# Nanobody mutants against a SiaC family protein

The target is a SiaC family regulatory phosphoprotein domain-containing protein from Cytophagales.

Target sequence: MLRPLHLERKPDTPAVKFDLNGTLSVAGRSLPENAESFYKPLIDWVDRYADTAEPAVTVLTIELEYFNSSSVKQILMILLKLEELHRKEGKEVQVIWSYNQDDELMEMKGREMESLIDLPFSMQAYSL

Starting nanobody, numbered sequentially along the chain: EVQLVESGGGLVQAGGSLRLSCVASGITSNGENQAWYRQPPGNERDWVATIILEFTMYADSVKGRFTVSRDNAKNTLYLQMNSLEPEDTATYYCWDRKAKIWGQGTLVTVSS

Predicted starting complex, target first:
């Protein structure tokens, strides 16, 4: 039985809040020593969620202040799994890419993810 | 019109190897984002492997045994399948994410 996945924010790993109601979020900084190990539970959770999801709409919010190159592959894997859900009849996935308005690099990274993934992105700038 | 044509399937004994090819024809997006899926008899289509840019990604069930690669000059996606098991028996499909098209499939049968 799938249960919510909640991980507390740490200095080098993001907060994670994956709920069965279709509200998913990753926020903070992603600098894990082993990105594959940190993200494996997230990817496995999303895999199971995509098979059994009851909500018609799933929204993933990504609000990362920074992520290293090893995290890129893992974030792409999460997005690809959600793409599978998006293709199911009666299901929709939306991505919110939330970034500091002064962080041009993070905005560019979001645009790059958007160009690679067949999911609707909403680019949302915030101010501090 | 873009078309994807898979080839290389066939009958092979457990422990054997096969290499599948997927040739794209027509107007293509350079194949930067392509994947292999498989449909075992009587089952749903399952993800196998994906190439996105320089990244390769694999389903847990094939990791370490299958290798996805691409020859851009030939506009061809490959799947090298080693250490084949009877559970790998399926029709294998290539998928181009940008064009949103599937190939016709190539059957792989792994016998004990």
């Amino acid at each position: 039985m799938l249960r919510p996945l909640h991980l507390e924010r740490k200095p080098d790993t993001p907060a994670v809040k994956f709920d069965l109601n279709g509200t998913l979020s990753v926020a903070g900084r992603s600098l894990p020593e082993n990105a594959e190990s940190f993200y494996k539970p997230l990817i496995d959770w999303v895999d199971r969620y995509a098979d059994t999801a009851e909500p018609a709409v799933t929204v993933l919010t990504i609000e990362l202040e920074y992520f290293n190159s090893s995290s890129v592959k893992q974030i792409l894997m999460i997005l690809l799994k959600l793409e599978e859900l998006h293709r199911k009849e009666g299901k929709e996935v939306q991505v919110i890419w939330s970034y500091n308005q002064d962080d041009e690099l993070m905005e560019m990274k979001g645009r790059e993810m958007e160009s690679l993934i067949d999911l609707p992105f909403s680019m949302q700038a915030y101010s501090l | 019109e873009v078309q994807l044509v898979e080839s290389g399937g066939g009958l092979v004994q457990a422990g054997g190897s096969l290499r599948l090819s997927c040739v794209a024809s027509g107007i293509t997006s350079n194949g930067e984002n392509q994947a292999w899926y498989r449909q075992p008899p009587g089952n749903e289509r399952d993800w196998v492997a994906t190439i996105i840019l320089e990244f390769t990604m694999y389903a847990d069930s094939v990791k370490g045994r299958f290798t996805v690669s691409r020859d851009n000059a030939k506009n061809t996606l490959y799947l090298q399948m080693n250490s084949l098991e009877p559970e790998d028996t399926a029709t294998y499909y290539c998928w181009d994410r940008k064009a949103k098209i599937w190939g016709q499939g190539t059957l792989v049968t792994v016998s004990s």

All structures and binding effects here are model predictions, and experiments might show something different.

## p.Ile52Val, p.Leu53Met and p.Lys100Arg

In the nanobody's CDR2, Ile52 packs against target Leu76 and Leu116, and Leu53 against Leu116. Lys100 in CDR3 forms a salt bridge with target Asp118. With all three mutated, computed binding goes down sharply. The mutant has no reliable pose to explain why, and the starting nanobody remains the best design so far.

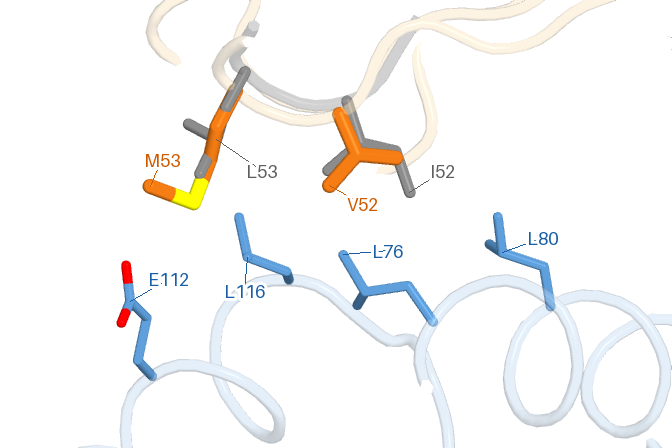
p.Ile52Val and p.Leu53Met near target Leu76, Leu80 and Leu116, with old side chains gray, new ones orange and target residues blue. Throughout, dashed lines are the polar contacts of just the one model drawn; only those that persist from model to model count as bonds in the text.

## p.Phe55Met

Phe55 in CDR2 lies against Val72, Lys73 and Leu76 on a target helix. Predicted affinity falls steeply with methionine, so Phe55 stays. Met55 reaches Val72 and Leu76 but loses Lys73, and framework Tyr37 stops packing on target Glu84. A flexible chain probably covers this patch less well than a flat ring.

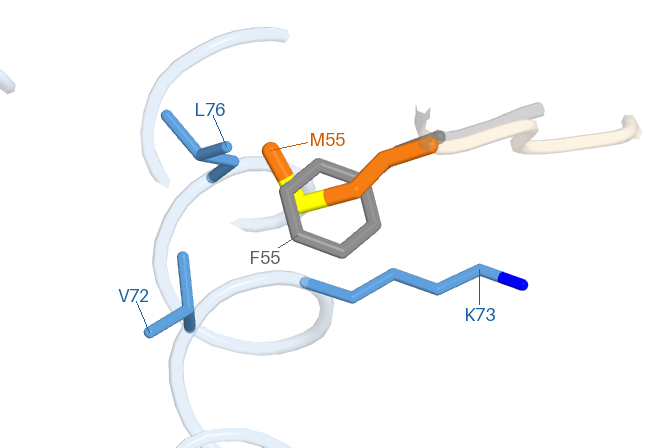
p.Phe55Met beside target Val72, Lys73 and Leu76.

## p.Ile52Asp

This mutation puts a carboxylate where Ile52 meets target Leu76 and Leu116. The mutant ranks far worse and is dropped. Its placement is uncertain, but burying a charge among leucines likely costs hydration without supplying a partner.

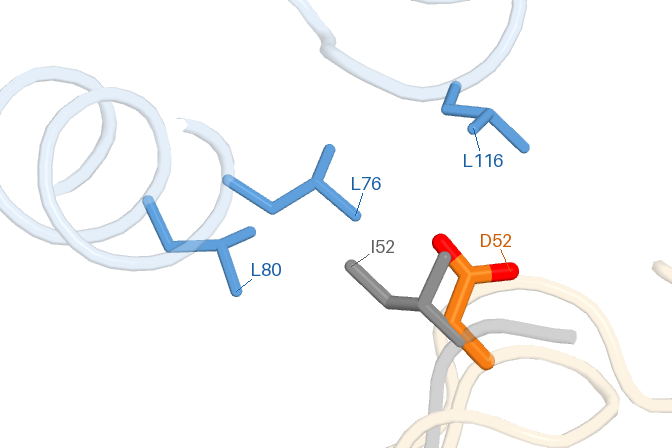
p.Ile52Asp overlaid on the earlier pose, near target Leu76, Leu80 and Leu116.

## p.Phe55Tyr

Here a hydroxyl is added to the ring that contacts target Val72, Lys73 and Leu76. Computed binding goes up, making this the best design so far. Tyr55 keeps all three contacts. Elsewhere, nanobody Arg97 and Lys98 gain hydrogen bonds to the backbones of target Leu116 and Ser115, respectively, and Thr50 takes over from Arg97 in packing on target Leu80. The hydroxyl has no evident partner, so the benefit may be indirect.

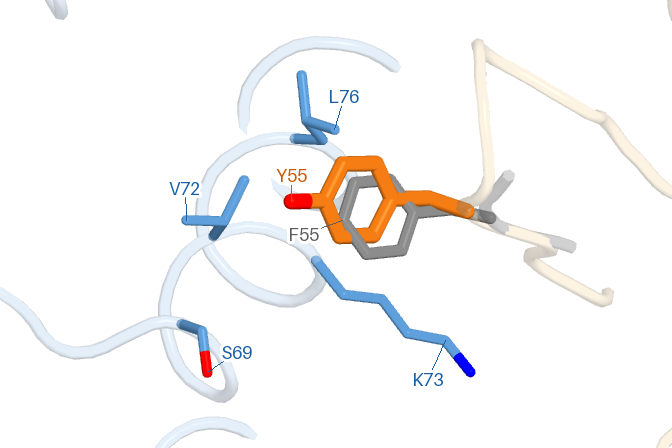
p.Phe55Tyr with target Ser69, Val72, Lys73 and Leu76.

## p.Tyr58Leu and p.Arg97Ala

Tyr58 in CDR2 only grazes target Met77, while Arg97 in CDR3 forms a salt bridge with target Glu83 and bonds to the Leu116 backbone. The predicted effect is negative, and neither mutation is kept. Leu58 makes no lasting contact, and Ala97 merely brushes Glu83 and Asp118. Losing arginine's polar bonds is the likelier cause, though the pair is not separated.

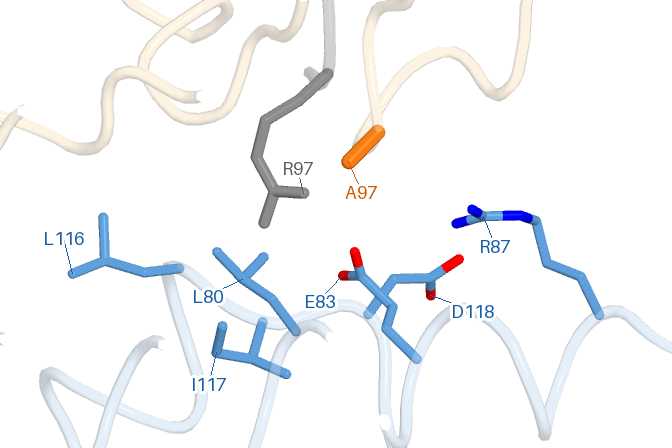
p.Arg97Ala near target Glu83, Leu116 and Asp118.

## p.Thr56Glu and p.Met57Phe

In CDR2, the Thr56 backbone hydrogen-bonds to target Lys73, and Met57 packs on target Lys73, Leu76, Met77 and Leu80. The pair is predicted to improve binding and joins Tyr55 in the best design so far. Both positions keep their partners. A rigid ring may fill the largely hydrophobic patch better, but Glu56 could also contribute. Framework Asp60 also moves away from the like charge of target Asp44, while Lys63 loses a salt bridge to target Glu36.

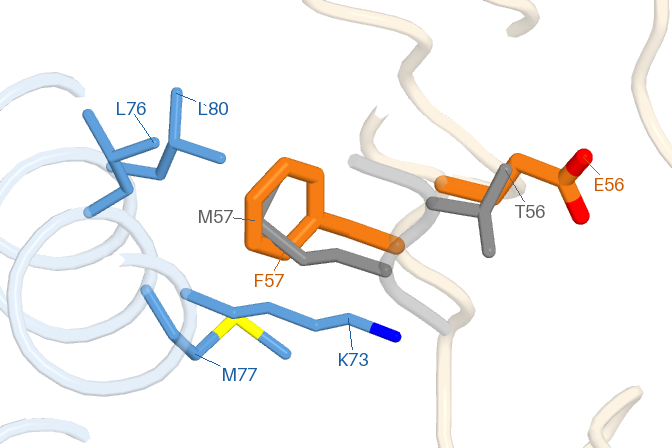
p.Met57Phe and p.Thr56Glu along target Lys73, Leu76, Met77 and Leu80.

## p.Arg97His

Arg97 pairs with target Glu83 and bonds to the Leu116 backbone, though it also sits near the positive target Arg87. With histidine, predicted affinity falls, so arginine stays. His97 packs on target Leu116, Ile117 and Asp118 and bonds to the Asp118 backbone. These contacts apparently cannot replace the salt bridge, which a shorter, mostly neutral side chain gives up.

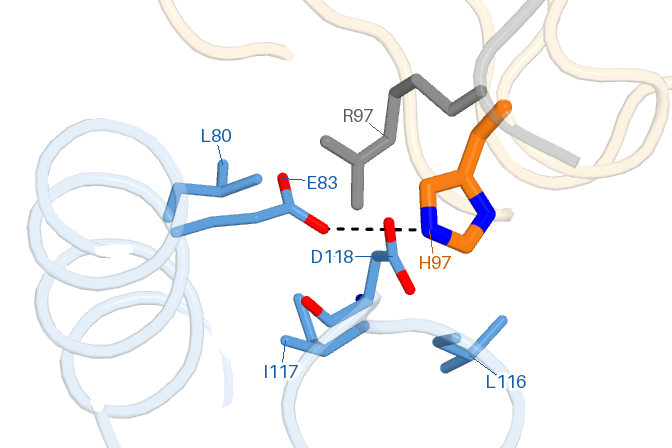
p.Arg97His among target Glu83, Leu116, Ile117 and Asp118.

## p.Tyr55Phe, p.Phe57Glu and p.Lys98Phe

The rings of Tyr55 and Phe57 cover the target helix from Val72 to Leu80, and Lys98 in CDR3 bonds to the target Ser115 backbone. This mutant ranks far worse and is discarded. No dependable pose emerges. A charge facing target Leu76, Met77 and Leu80 is one plausible cause, and reverting Tyr55 undoes an earlier gain.

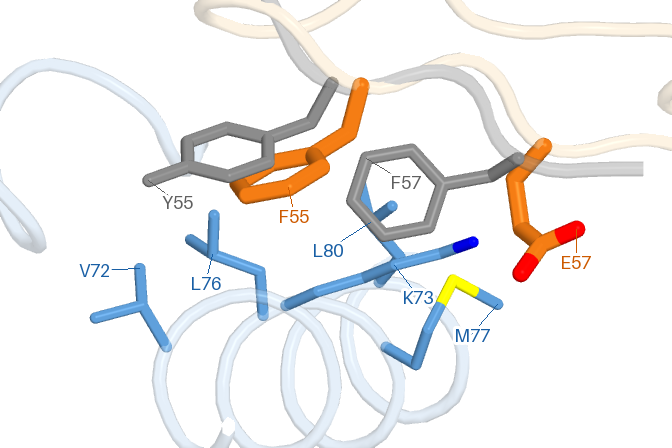
p.Phe57Glu and p.Tyr55Phe facing target Val72, Lys73, Leu76, Met77 and Leu80.

## p.Tyr55Leu and p.Tyr58Lys

Tyr55 rests on target Val72, Lys73 and Leu76, whereas Tyr58 hardly reaches target Met77. Computed binding goes down, and both tyrosines stay. Lys58 is similarly peripheral, but Leu55 retains only a faint contact with Leu76, and nanobody Asn33 loses its bond to the target Leu116 backbone. Leucine seems too short to replace the ring.

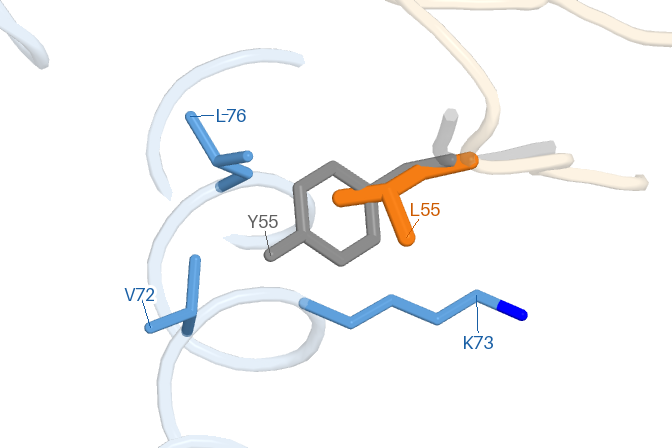
p.Tyr55Leu opposite target Val72, Lys73 and Leu76.

## p.Phe57Gly, p.Arg97Gln and p.Lys98Met

Phe57 packs along the target helix, Arg97 binds target Glu83 and Leu116, and Lys98 bonds to target Ser115. The mutations are predicted to impair binding severely and are not retained. The mutant cannot be placed with confidence. Removing a ring and two positive charges probably weakens both the packing and the polar bonds.

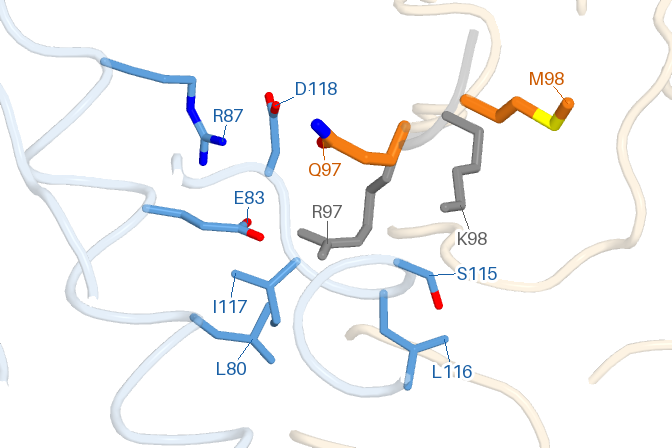
p.Arg97Gln and p.Lys98Met overlaid on the earlier pose, near target Glu83, Ser115 and Leu116.

## p.Thr50Asn, p.Tyr55Trp and p.Lys100Tyr

Thr50 in CDR2 now just skims target Leu80, Tyr55 covers target Val72, Lys73 and Leu76, and Lys100 pairs with target Asp118. The mutant ranks worse and is set aside. Asn50 packs on Leu80, Trp55 keeps the same partners, and Tyr100 packs on and hydrogen-bonds to Asp118. However, Arg97 shifts to other backbone partners and leaves target Glu83. The two lost salt bridges may outweigh the added packing.

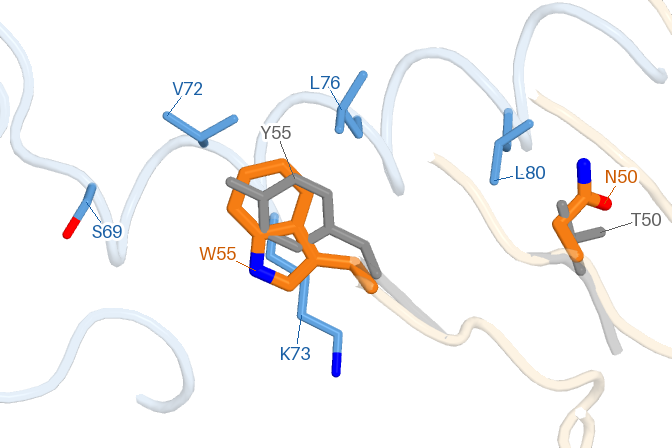
p.Tyr55Trp and p.Thr50Asn with target Val72, Lys73, Leu76 and Leu80.

## p.Leu53Trp, p.Phe57Val and p.Lys98Ala

Leu53 touches target Leu116, Phe57 spans target Lys73 to Leu80, and Lys98 bonds to target Ser115. Predicted affinity falls a long way, so none of these mutations carries forward. Without a trustworthy pose, crowding by Trp53 and a gap left by Val57 are only possibilities.

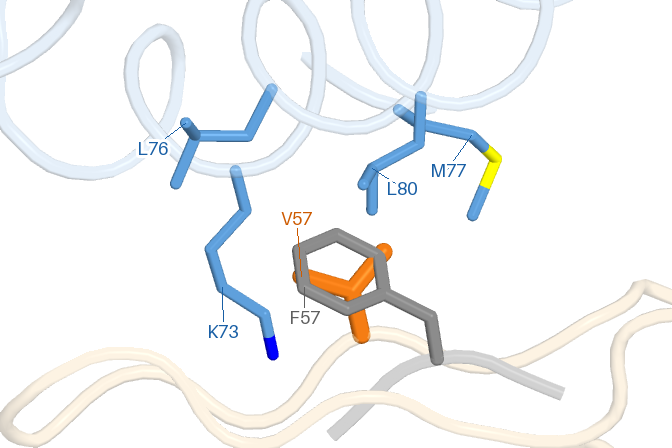
p.Phe57Val near target Lys73, Leu76, Met77 and Leu80.

## p.Glu56Thr, p.Tyr58Phe and p.Arg97Phe

Glu56 bonds through its backbone to target Lys73, Tyr58 brushes target Met77, and Arg97 links target Glu83 and Leu116. The predicted effect is strongly negative, and the set is rejected. The pose is unresolved, but Phe97 is a likely contributor because it cannot form arginine's side-chain bonds.

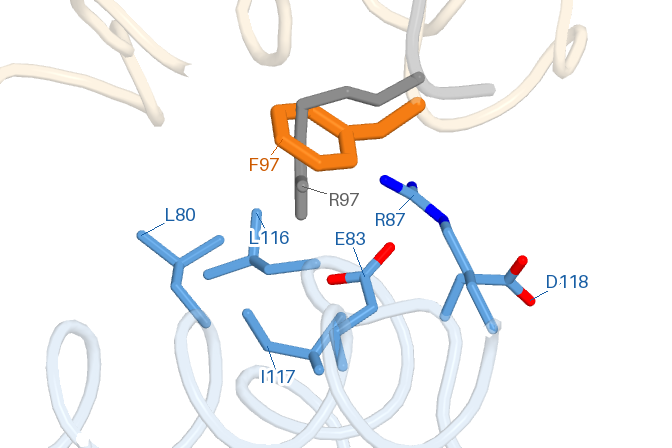
p.Arg97Phe near target Glu83, Arg87 and Leu116.

## p.Tyr55Ile and p.Lys100Arg

Tyr55 packs on target Val72, Lys73 and Leu76, and Lys100 forms the salt bridge to target Asp118. Computed binding goes down, leaving the best design so far unchanged. Arg100 preserves the bridge, but Ile55 contacts only Lys73, and nanobody Asn33 again loses its backbone partner. This points to the missing ring.

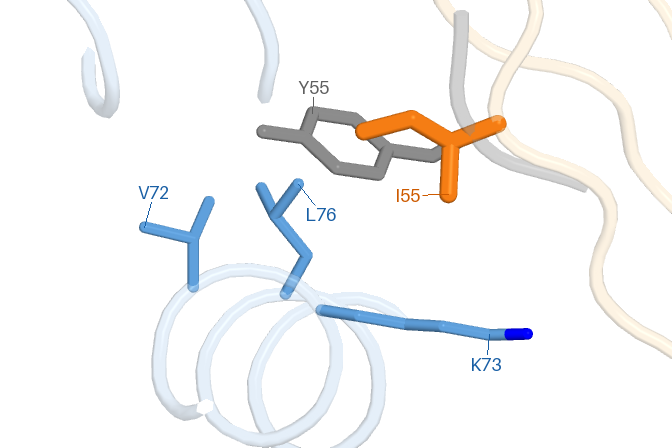
p.Tyr55Ile beside target Val72, Lys73 and Leu76.

## p.Phe57Tyr

A hydroxyl goes onto the ring that packs against target Lys73, Leu76, Met77 and Leu80. The mutation is predicted to impair binding, so Phe57 stays. Tyr57 bonds to the Lys73 backbone but loses Leu76, while nanobody Glu56 and Arg97 lose their bonds to target Lys73 and Leu116. Accommodating the hydroxyl probably displaces the ring.

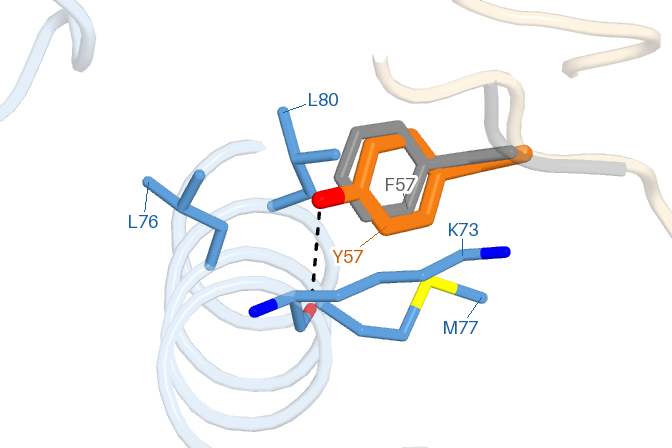
p.Phe57Tyr against target Lys73, Leu76, Met77 and Leu80.

## p.Ile52Trp, p.Tyr55Leu and p.Arg97Met

Ile52 now sits against target Leu80 and Leu116, Tyr55 covers target Val72, Lys73 and Leu76, and Arg97 pairs with target Glu83. This combination ranks far worse and is dropped. No convincing pose is found. Trp52 may be too bulky, and the other mutations remove a ring and a charge that earlier mutants suggest are useful.

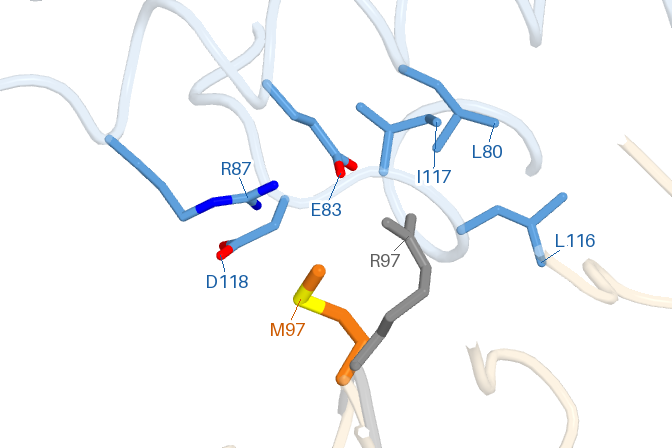
p.Arg97Met overlaid on the earlier pose, near target Glu83, Arg87 and Leu116.

## p.Ile52Leu, p.Tyr55Arg and p.Phe57Tyr

These three CDR2 residues together cover target Val72, Lys73, Leu76, Met77, Leu80 and Leu116. Predicted affinity falls sharply, and the original residues remain. The binding mode is uncertain. Tyr57 is already unfavorable alone, and Arg55 may be repelled by Lys73.

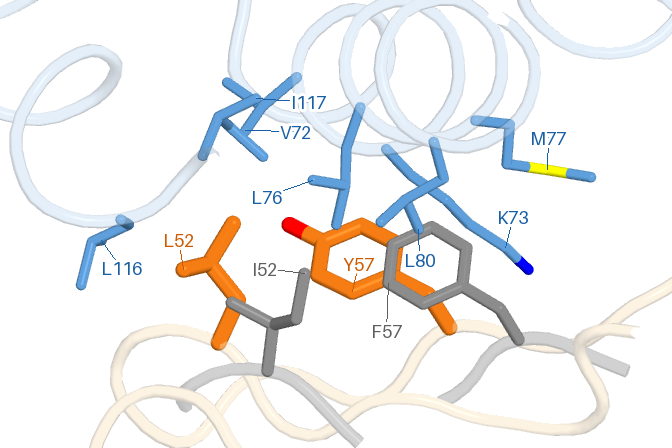
p.Phe57Tyr and p.Ile52Leu near target Lys73, Leu76, Leu80 and Leu116.

## p.Ser29Leu, p.Asn33Arg and p.Glu56Pro

In CDR1, Ser29 has no persistent target contact and Asn33 bonds to the target Leu116 backbone. The Glu56 backbone bonds to target Lys73. Computed binding goes up, and all three mutations are kept. Leu29 stays clear of the target, Pro56 preserves the backbone bond, and Arg33 keeps Leu116 while adding a salt bridge to target Glu83. The pose shifts: Arg97 leaves Glu83 for target Ser115 and Leu116, and framework Tyr37 and Trp47 each lose a contact. Arg33's double link may explain the gain, or proline may stiffen CDR2, but neither is tested alone.

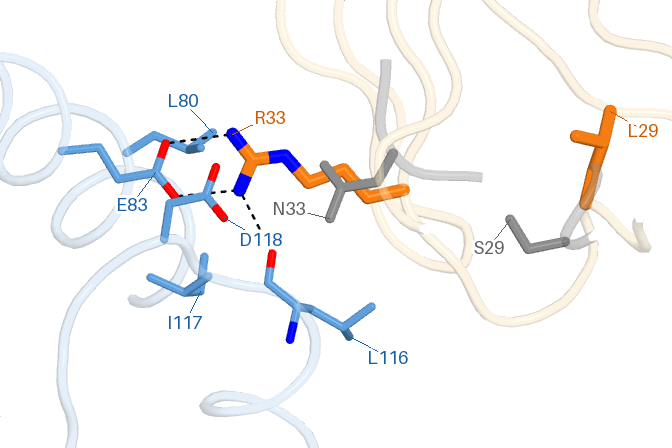
p.Asn33Arg and p.Ser29Leu with target Glu83, Leu116 and Asp118.

## The resulting design

The best design overall carries p.Ser29Leu, p.Asn33Arg, p.Phe55Tyr, p.Thr56Pro and p.Met57Phe. It ranks far better than the start, with a confidently predicted interface.

Its sequence: EVQLVESGGGLVQAGGSLRLSCVASGITLNGERQAWYRQPPGNERDWVATIILEYPFYADSVKGRFTVSRDNAKNTLYLQMNSLEPEDTATYYCWDRKAKIWGQGTLVTVSS

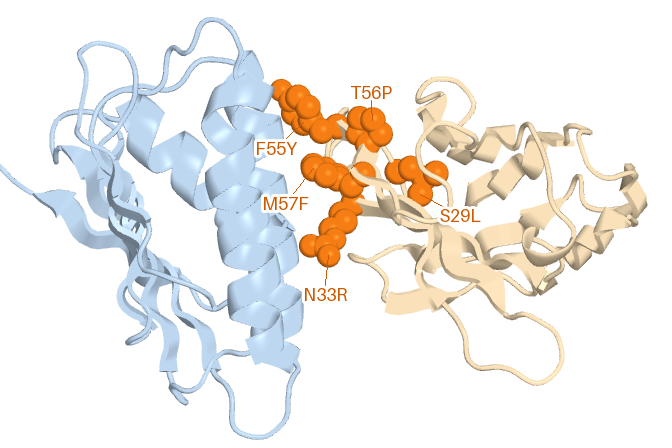
The whole complex, with the target pale blue, the nanobody pale orange and side chains that differ from the start as orange spheres.

## What this target wants from a binder

The predictions favor two aromatic rings on the target helix: Tyr55 over Val72, Lys73 and Leu76, and Phe57 over Lys73, Leu76, Met77 and Leu80. Between them, position 56 bonds through its backbone and accepts varied side chains. Hydrophobic Ile52 and Leu53 cover target Leu116, with Ile52 also reaching Leu76 and Leu80.

They also favor positive charge at the acidic edge of this patch. Nanobody Arg33 pairs with target Glu83 and Arg97 ends up with target Asp118, while each bonds to target backbone, at Leu116 and Ser115 respectively.

By the same predictions, avoid a negative charge at nanobody position 52, non-aromatic residues at 55, a hydroxyl on the ring at 57 and loss of arginine at 97. Small or charged residues at 57 also look risky, although they appear only alongside other mutations.